The binder covers a patch of strands, loops and a little helix on outer membrane protein assembly factor BamE, from Pseudomonadota. Aromatic side chains lie among charged ones on this surface, and the binder, an 82-residue miniprotein, meets them mainly with its fourth helix and the tail that follows.

Target sequence: MKVLEIFPLAGVGFVKLGMSRAEVHAVMGAPSTSFLKVPTSPYPTDAWHHNGFQVFYGGIEPSVEFIELYRDCGFEVLCLGQHVFSTPASKLVEQFLTVTPFDPFDKELGNSYVFPALELAVWRPDMEEPQGKYFSTVGIGCVGYFSDGTAS

Starting binder: MTQEEVYQKLEDYIQDLMKEKGLSKDAAMAALQYQMEVFYASKGESFPKLSPEELMESFKALSAEEQKEVYYALRRLMRYKV

The predicted pose of the binder on its target:
Amino acid sequence: MKVLEIFPLAGVGFVKLGMSRAEVHAVMGAPSTSFLKVPTSPYPTDAWHHNGFQVFYGGIEPSVEFIELYRDCGFEVLCLGQHVFSTPASKLVEQFLTVTPFDPFDKELGNSYVFPALELAVWRPDMEEPQGKYFSTVGIGCVGYFSDGTAS
Amino acid sequence: MTQEEVYQKLEDYIQDLMKEKGLSKDAAMAALQYQMEVFYASKGESFPKLSPEELMESFKALSAEEQKEVYYALRRLMRYKV
Repeated sequence: MKVLEIFPLAGVGFVKLGMSRAEVHAVMGAPSTSFLKVPTSPYPTDAWHHNGFQVFYGGIEPSVEFIELYRDCGFEVLCLGQHVFSTPASKLVEQFLTVTPFDPFDKELGNSYVFPALELAVWRPDMEEPQGKYFSTVGIGCVGYFSDGTAS
Repeated sequence: MTQEEVYQKLEDYIQDLMKEKGLSKDAAMAALQYQMEVFYASKGESFPKLSPEELMESFKALSAEEQKEVYYALRRLMRYKV
């Protein structure tokens, strides 16, 4: 299984935060699918690898503001020296805490951990079930993507 | 979780999306509609555009495991900026 590395505040693989949509397509090829997250979304979300690699755009001329990986993306996902989807959630959080704290006011704390200094988030829907021992998603955003919501 | 428990969690989550993210009922239901479409496409099936009431009835008819798959996919899609 190929390794895909997440660089918080920078990018994932060839996709960088702040790239234009055209630049993303140049490095990733045409997305497998594109969709509107909600009808009022200003830009489509681009997806590759059976929706396991998703790129979200924002701003006036759209640029990458958030990148999210799903457990079933077909890559071994590495972030801060940790194998995100194959390290138990409690251990992963312990390791990330050596770098920066998570937002203690996250409404889904336990299922969700947001690390504002890195604009990094991990999530699992199913922590009460056996497969819920591992996170199912990891994402990184541009500066301010999460921290605007955590300043309250 | 039973079907009844998943259905209640979905209803509560739709209300949370409206309350916490400022979505209209129609926008929240459009997100659920999309997840149902993705679910059926994964099985090689098409899924029609439905009214909110029809959509909830279609969800209710799924098995508990299928309901969880759709519900978790919706939460996965909607948990951050919309």

All structures and binding changes here are computed by a model that predicts and rates each variant's interface, and none is measured. Each step mutates the reference, the best binder so far, and is compared with it.

## Step 1: Y34Q, R79S

Y34Q with R79S has a predicted consequence for complex formation: a large loss. In the binder's helix 4, Arg79 forms a salt bridge with the target's Glu68 and lies against Trp123 and Thr137. Serine hydrogen-bonds to the target's Glu108 and Trp123 but lacks arginine's charge and reach, a plausible cause of the loss. Gln34, in binder helix 2, keeps tyrosine's contact with the target's Phe35, though it may share the blame.

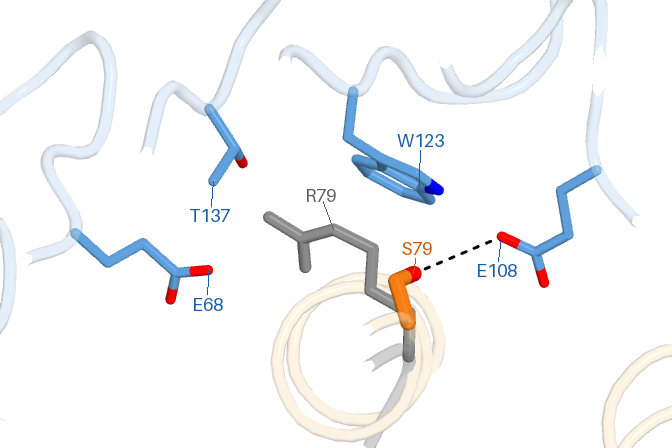
R79S near the target's Glu68, Glu108, Trp123 and Thr137, with the old side chain gray, the new one orange and target residues blue. These views use one predicted model apiece and draw its polar contacts as dashes; some don't hold up in repeat predictions, and the text doesn't count them.

## Step 2: Q8E, L77Q

From what the model says, Q8E with L77Q likely has no effect on binding. Binder position 8, in helix 1, makes no lasting contact either way. In helix 4, Leu77 rests against the target's Phe35 and Lys37, and its backbone hydrogen-bonds to Lys37. Glutamine keeps that bond and the Phe35 contact, and its amide reaches the Lys37 backbone, apparently a fair exchange for some hydrophobic packing.

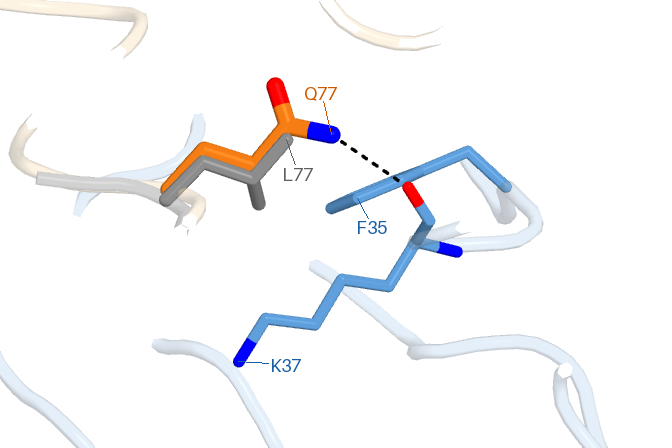
L77Q beside the target's Phe35 and Lys37.

## Step 3: Y34F, R75K, L77Q

The Y34F, R75K, L77Q variant is expected to bind on par with the reference. The binder's Phe34 still meets the target's Phe35, so the tyrosine hydroxyl seems dispensable. In helix 4, Lys75 preserves arginine's salt bridge to the target's Glu108 and its contact with Trp123, but lets go of Pro125. The binder's Arg79 switches from the target's Glu68 to Glu108, and Gln77 again bonds to the target's Lys37 backbone.

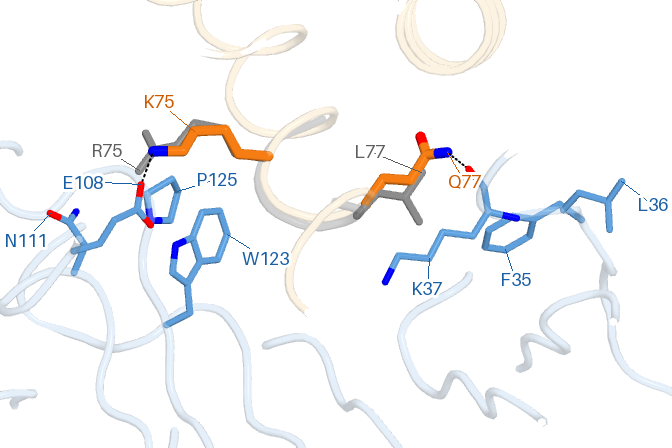
R75K and L77Q with the target's Phe35, Lys37, Glu108, Trp123 and Pro125.

## Step 4: A31M, K68L, Y80F

For A31M, K68L and Y80F together, the computed result is a large loss of binding. The model cannot place this variant reliably, so only the old contacts offer clues. Leucine cannot reproduce the salt bridge from the binder's Lys68, in helix 4, to the target's Glu129. Methionine adds bulk in helix 2, where Ala31 only grazes the target's Lys37. The tail residue Tyr80, seated against the target's Phe66, Ala121 and Phe146, loses its hydroxyl.

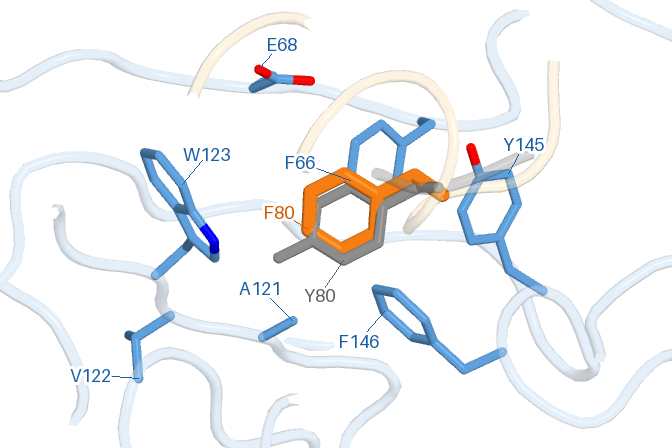
Y80F among the target's Phe66, Glu68, Ala121 and Phe146.

## Step 5: A27M, K68R, Y80F

According to the model, A27M with K68R and Y80F likely weakens binding severely, and the binder's placement is again uncertain. Binder position 68 stays positive this time, so charge there is not enough. Ala27, in helix 2, sits just within reach of the target's Val38 and Pro39, where methionine may be too large. Y80F recurs, but neither step isolates it.

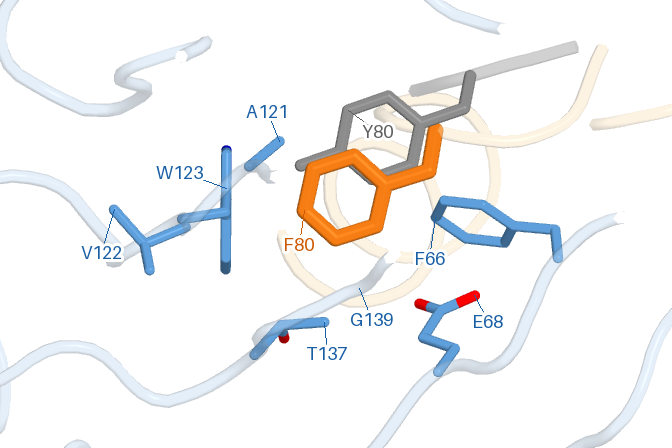
Y80F with the target's Phe66, Glu68, Ala121 and Trp123.

## Step 6: E20D, L23V, A31M

The E20D, L23V, A31M variant is predicted to bind far more weakly than the reference, with no dependable structure for the complex. The binder's Glu20, in helix 1, brushes the target's Lys107, and Leu23, in the following loop, leans on the target's Val38. The shorter valine may fall short of that partner, or Met31 may crowd the interface.

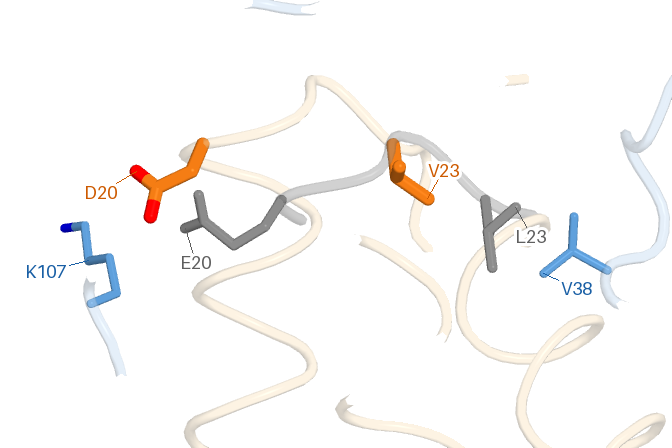
E20D and L23V near the target's Lys107 and Val38.

## Step 7: L23S, R76K, L77A

L23S, R76K and L77A bring a large predicted loss, and the model finds no settled arrangement. In binder helix 4, Arg76 lies across the target's Tyr70, Trp123 and Thr137. Lysine keeps the charge but lacks the flat guanidinium group that suits aromatic rings. Ser23 and Ala77 also remove hydrophobic surface facing the target's Val38 and Phe35, so any of these could matter.

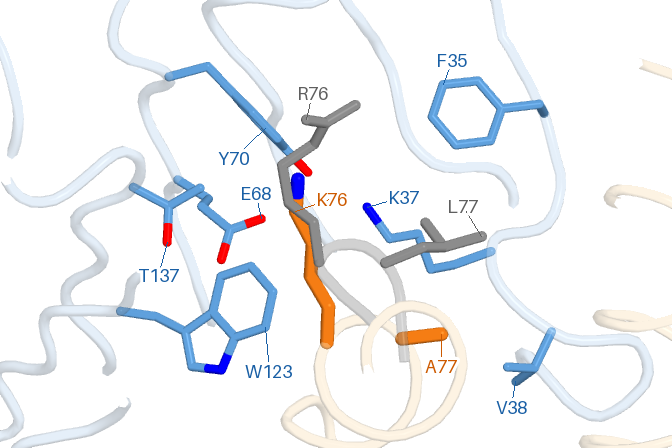
R76K and L77A with the target's Phe35, Lys37, Tyr70, Trp123 and Thr137.

## Step 8: V38Q, L77Q

As modelled, V38Q with L77Q likely leaves binding unchanged. The binder's own Val38, in helix 2, has no lasting partner, whereas glutamine there hydrogen-bonds to the target's Asn51. Gln77 once more bonds to the target's Lys37 backbone. An added hydrogen bond need not help, perhaps because exposed polar groups are already well served by water.

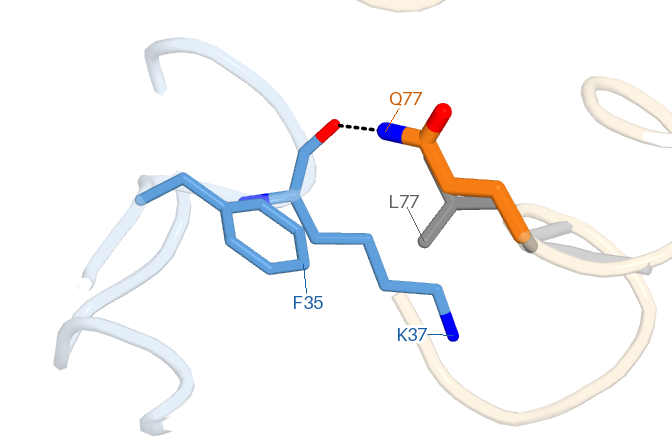
L77Q against the target's Phe35 and Lys37.

## Step 9: Y34Q, M78L, Y80F

The Y34Q, M78L, Y80F variant is expected to show weaker binding than the reference. The binder's Gln34 loses touch with the target's Phe35. In helix 4, Leu78 only skims the target's Lys37 and Val38, against which methionine rests. Phe80 keeps tyrosine's partners and adds the target's Glu68, so it can occupy this site. Looser packing may explain the decline, but no single mutation can be blamed.

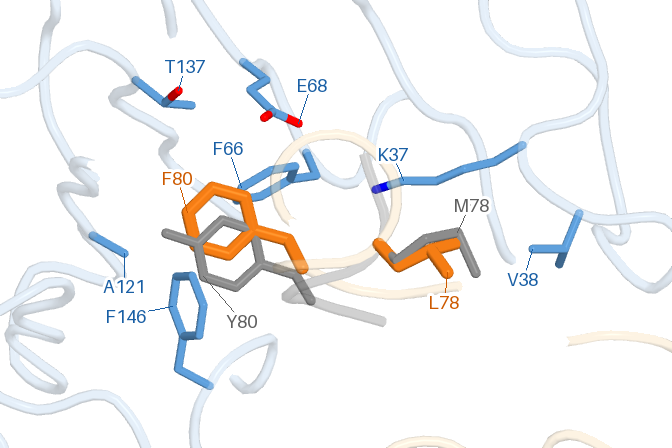
Y80F and M78L with the target's Lys37, Val38, Phe66, Ala121 and Phe146.

## Step 10: Q67M, M78Q

The predicted effect of Q67M with M78Q on complex formation is a large loss, with the binder's position left in doubt. Gln67, in helix 4, has no regular contact with the target. Suspicion therefore falls on Gln78, which offers a polar amide to the target's Val38 and Lys37, though an indirect effect of Met67 remains possible.

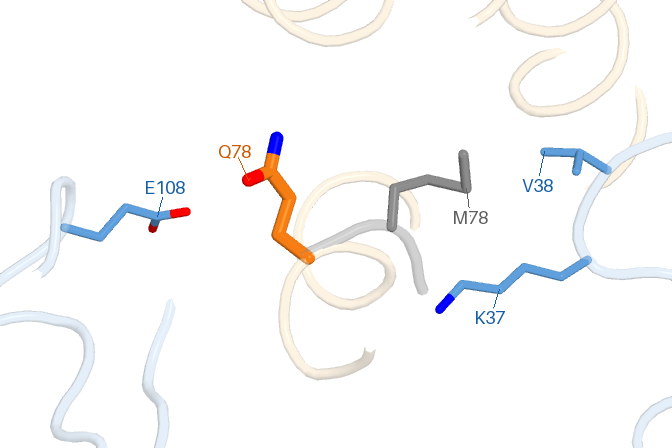
M78Q near the target's Lys37, Val38 and Glu108, with the variant overlaid on the earlier design's pose.

## Step 11: E20D, R76N

From what the model says, E20D with R76N likely diminishes binding greatly. The new contacts look attractive: the binder's Asp20 forms a salt bridge with the target's Lys107, and Asn76 hydrogen-bonds to the target's Tyr70 and Thr137. However, Asn76 keeps arginine's packing only at Trp123, and the binder's Leu23, Tyr72 and Arg75 all lose contacts. Hydrogen bonds seem a poor substitute for arginine's broad cover of this aromatic patch.

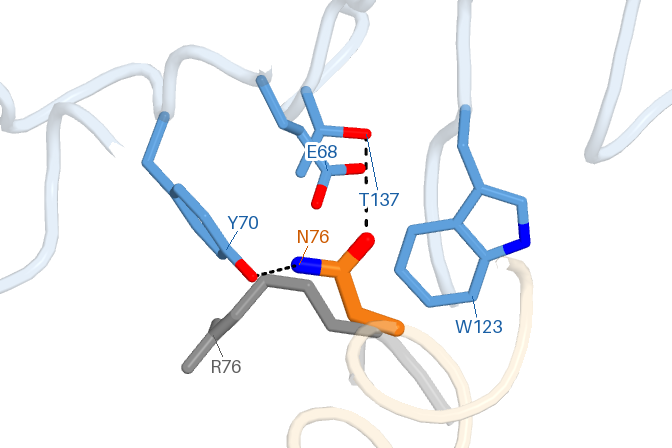
R76N facing the target's Tyr70, Trp123 and Thr137.

## Step 12: Y34R, Y72L

The Y34R, Y72L variant should, by prediction, bind far more weakly than the reference, and its docking is unreliable. In binder helix 4, Tyr72 lies against the target's Pro125 and Asp126 and hydrogen-bonds to Glu129. Leucine offers neither the ring nor the hydroxyl. Arg34 also replaces a ring, beside the target's Phe35, and this step cannot separate the two effects.

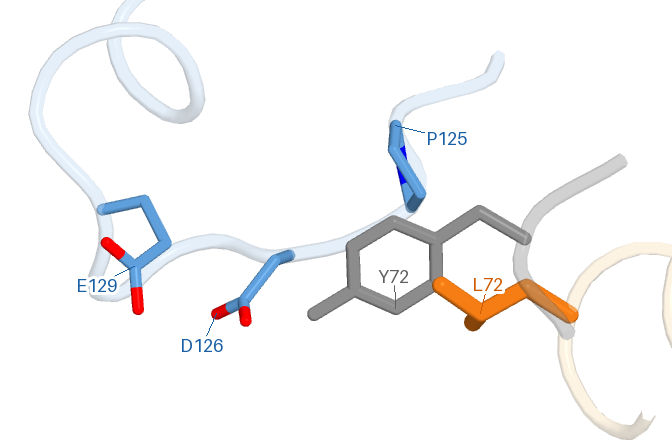
Y72L beside the target's Pro125, Asp126 and Glu129.

## Step 13: L77D, Y80M

L77D with Y80M gives a large computed loss and no trustworthy complex. Aspartate puts a short, charged group where the binder's Leu77 meets the target's Phe35, which may be costly despite the nearby Lys37. Methionine removes the ring that the binder's Tyr80 sets against the target's Phe66 and Phe146.

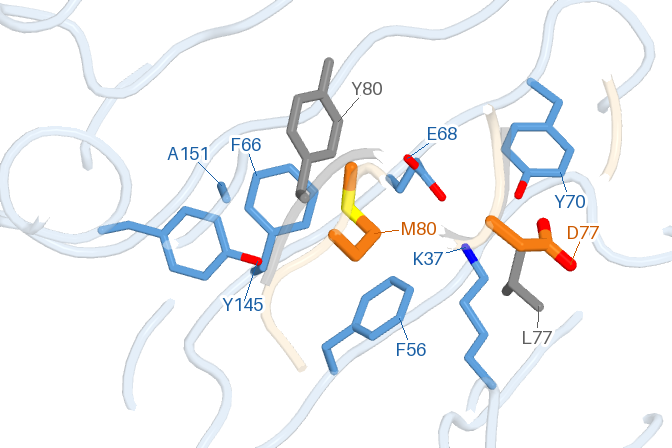
Y80M and L77D near the target's Lys37, Phe56, Phe66 and Tyr145.

## Step 14: R75I, L77K, Y80F

According to the model, R75I with L77K and Y80F likely reduces binding sharply, leaving the binder's orientation unresolved. Ile75 cannot form a salt bridge with the target's Glu108, and Lys77 brings a positive charge close to the target's Lys37. Either is a plausible cause, as is the missing hydroxyl at binder position 80.

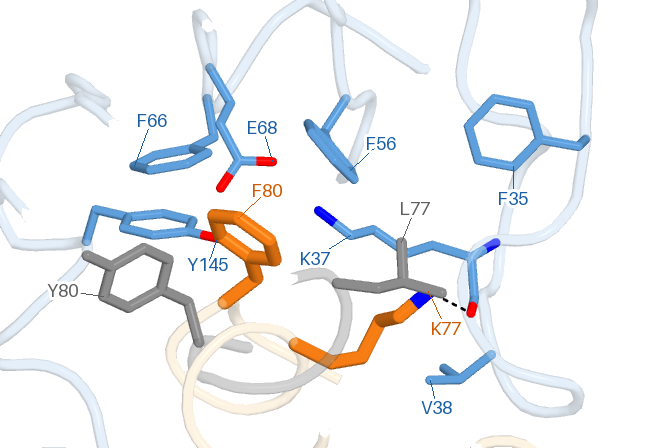
Y80F and L77K with the target's Phe35, Lys37, Phe66 and Glu68.

## Step 15: Q15E, R75K

The Q15E, R75K variant is predicted to show stronger binding, and it becomes the reference. Binder position 15, in helix 1, stays clear of the target. Lys75 holds the target's Glu108 and Trp123, while the binder's Arg79 leaves the target's Glu68 and Thr137 for Glu108 and Ser112. The same rearrangement accompanies no gain in step 3, so these contacts alone do not explain the improvement.

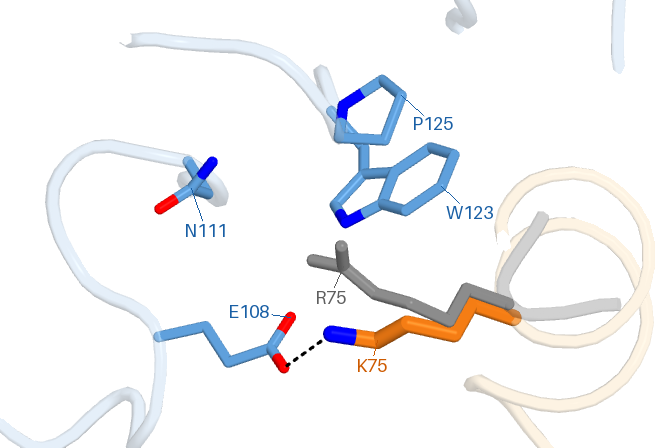
R75K with the target's Glu108, Asn111, Trp123 and Pro125.

## Step 16: L77Q, M78L

L77Q with M78L has a predicted consequence for binding: a gain, so both mutations join Q15E and R75K in the reference. Gln77 keeps the target's Phe35, gives up Phe56 and bonds to the Lys37 backbone, while Leu78 makes lighter contact than methionine. Elsewhere, the binder's Ala27 settles against the target's Pro39, and the backbone of the binder's Arg79 bonds to the target's Lys37. Neither mutation appears in an earlier improved variant, so the benefit may depend on their pairing or on the new background.

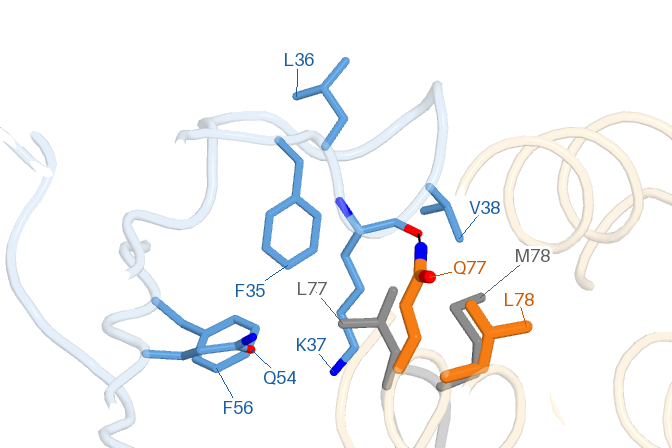
L77Q and M78L along the target's Phe35, Lys37, Val38 and Phe56.

## Step 17: Q3K, A28V, Y34R

From what the model says, Q3K with A28V and Y34R likely enhances binding, and all are carried forward. Binder positions 3 and 28, in helices 1 and 2, have no lasting target contacts. Arg34 rests against the target's Phe35, as tyrosine does, possibly through a cation–π interaction. The binder's Gln77 now hydrogen-bonds to the target's Gln54, and Leu78 closes on the target's Lys37. Credit cannot be divided, but tolerance of Arg34 here points toward Y72L as the problem in step 12.

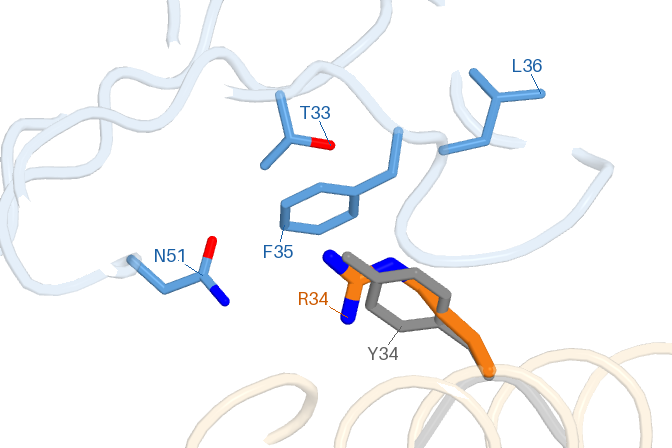
Y34R near the target's Thr33, Phe35, Leu36 and Asn51.

## What the target wants from a binder

The best design carries Q3K, Q15E, A28V, Y34R, R75K, L77Q and M78L. Its interface is modelled with confidence, and its predicted binding is far stronger than that of the starting binder.

Final binder: MTKEEVYQKLEDYIEDLMKEKGLSKDAVMAALQRQMEVFYASKGESFPKLSPEELMESFKALSAEEQKEVYYALKRQLRYKV

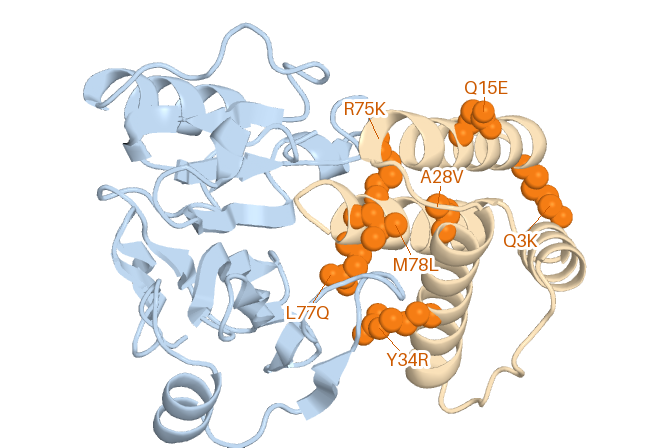
The final complex, with the target pale blue, the binder pale orange and side chains that differ from the start as orange spheres.

Since every step combines mutations, the preferences at single positions are inferences. The predictions favor long, positive side chains on binder helix 4: lysine at 68 for the target's Glu129, lysine or arginine at 75 and arginine at 79 for Glu108 and Trp123, and arginine at 76 across Tyr70 and Trp123. They favor tyrosine at binder position 72, against the target's Pro125 and Glu129, and at 80, against Phe66 and Phe146. The binder's Lys81, never varied, pairs with the target's Glu65 and Asp148.

Along the target's stretch from Phe35 to Pro39, the predictions favor binder residues that pack closely: leucine at 23, an aromatic ring or arginine at 34, glutamine or leucine at 77, and leucine or methionine at 78.

The changes to avoid are those seen only in variants with weaker predicted binding. These include methionine in place of Ala27 or Ala31, shorter side chains at 23, 76 or 79, glutamine at 34 or 78, alanine or a charge at 77, loss of the charge at 75, and any tested replacement of Lys68, Tyr72 or Tyr80. New hydrogen bonds do not appear to repay the loss of a long side chain lying across the target's aromatic surface.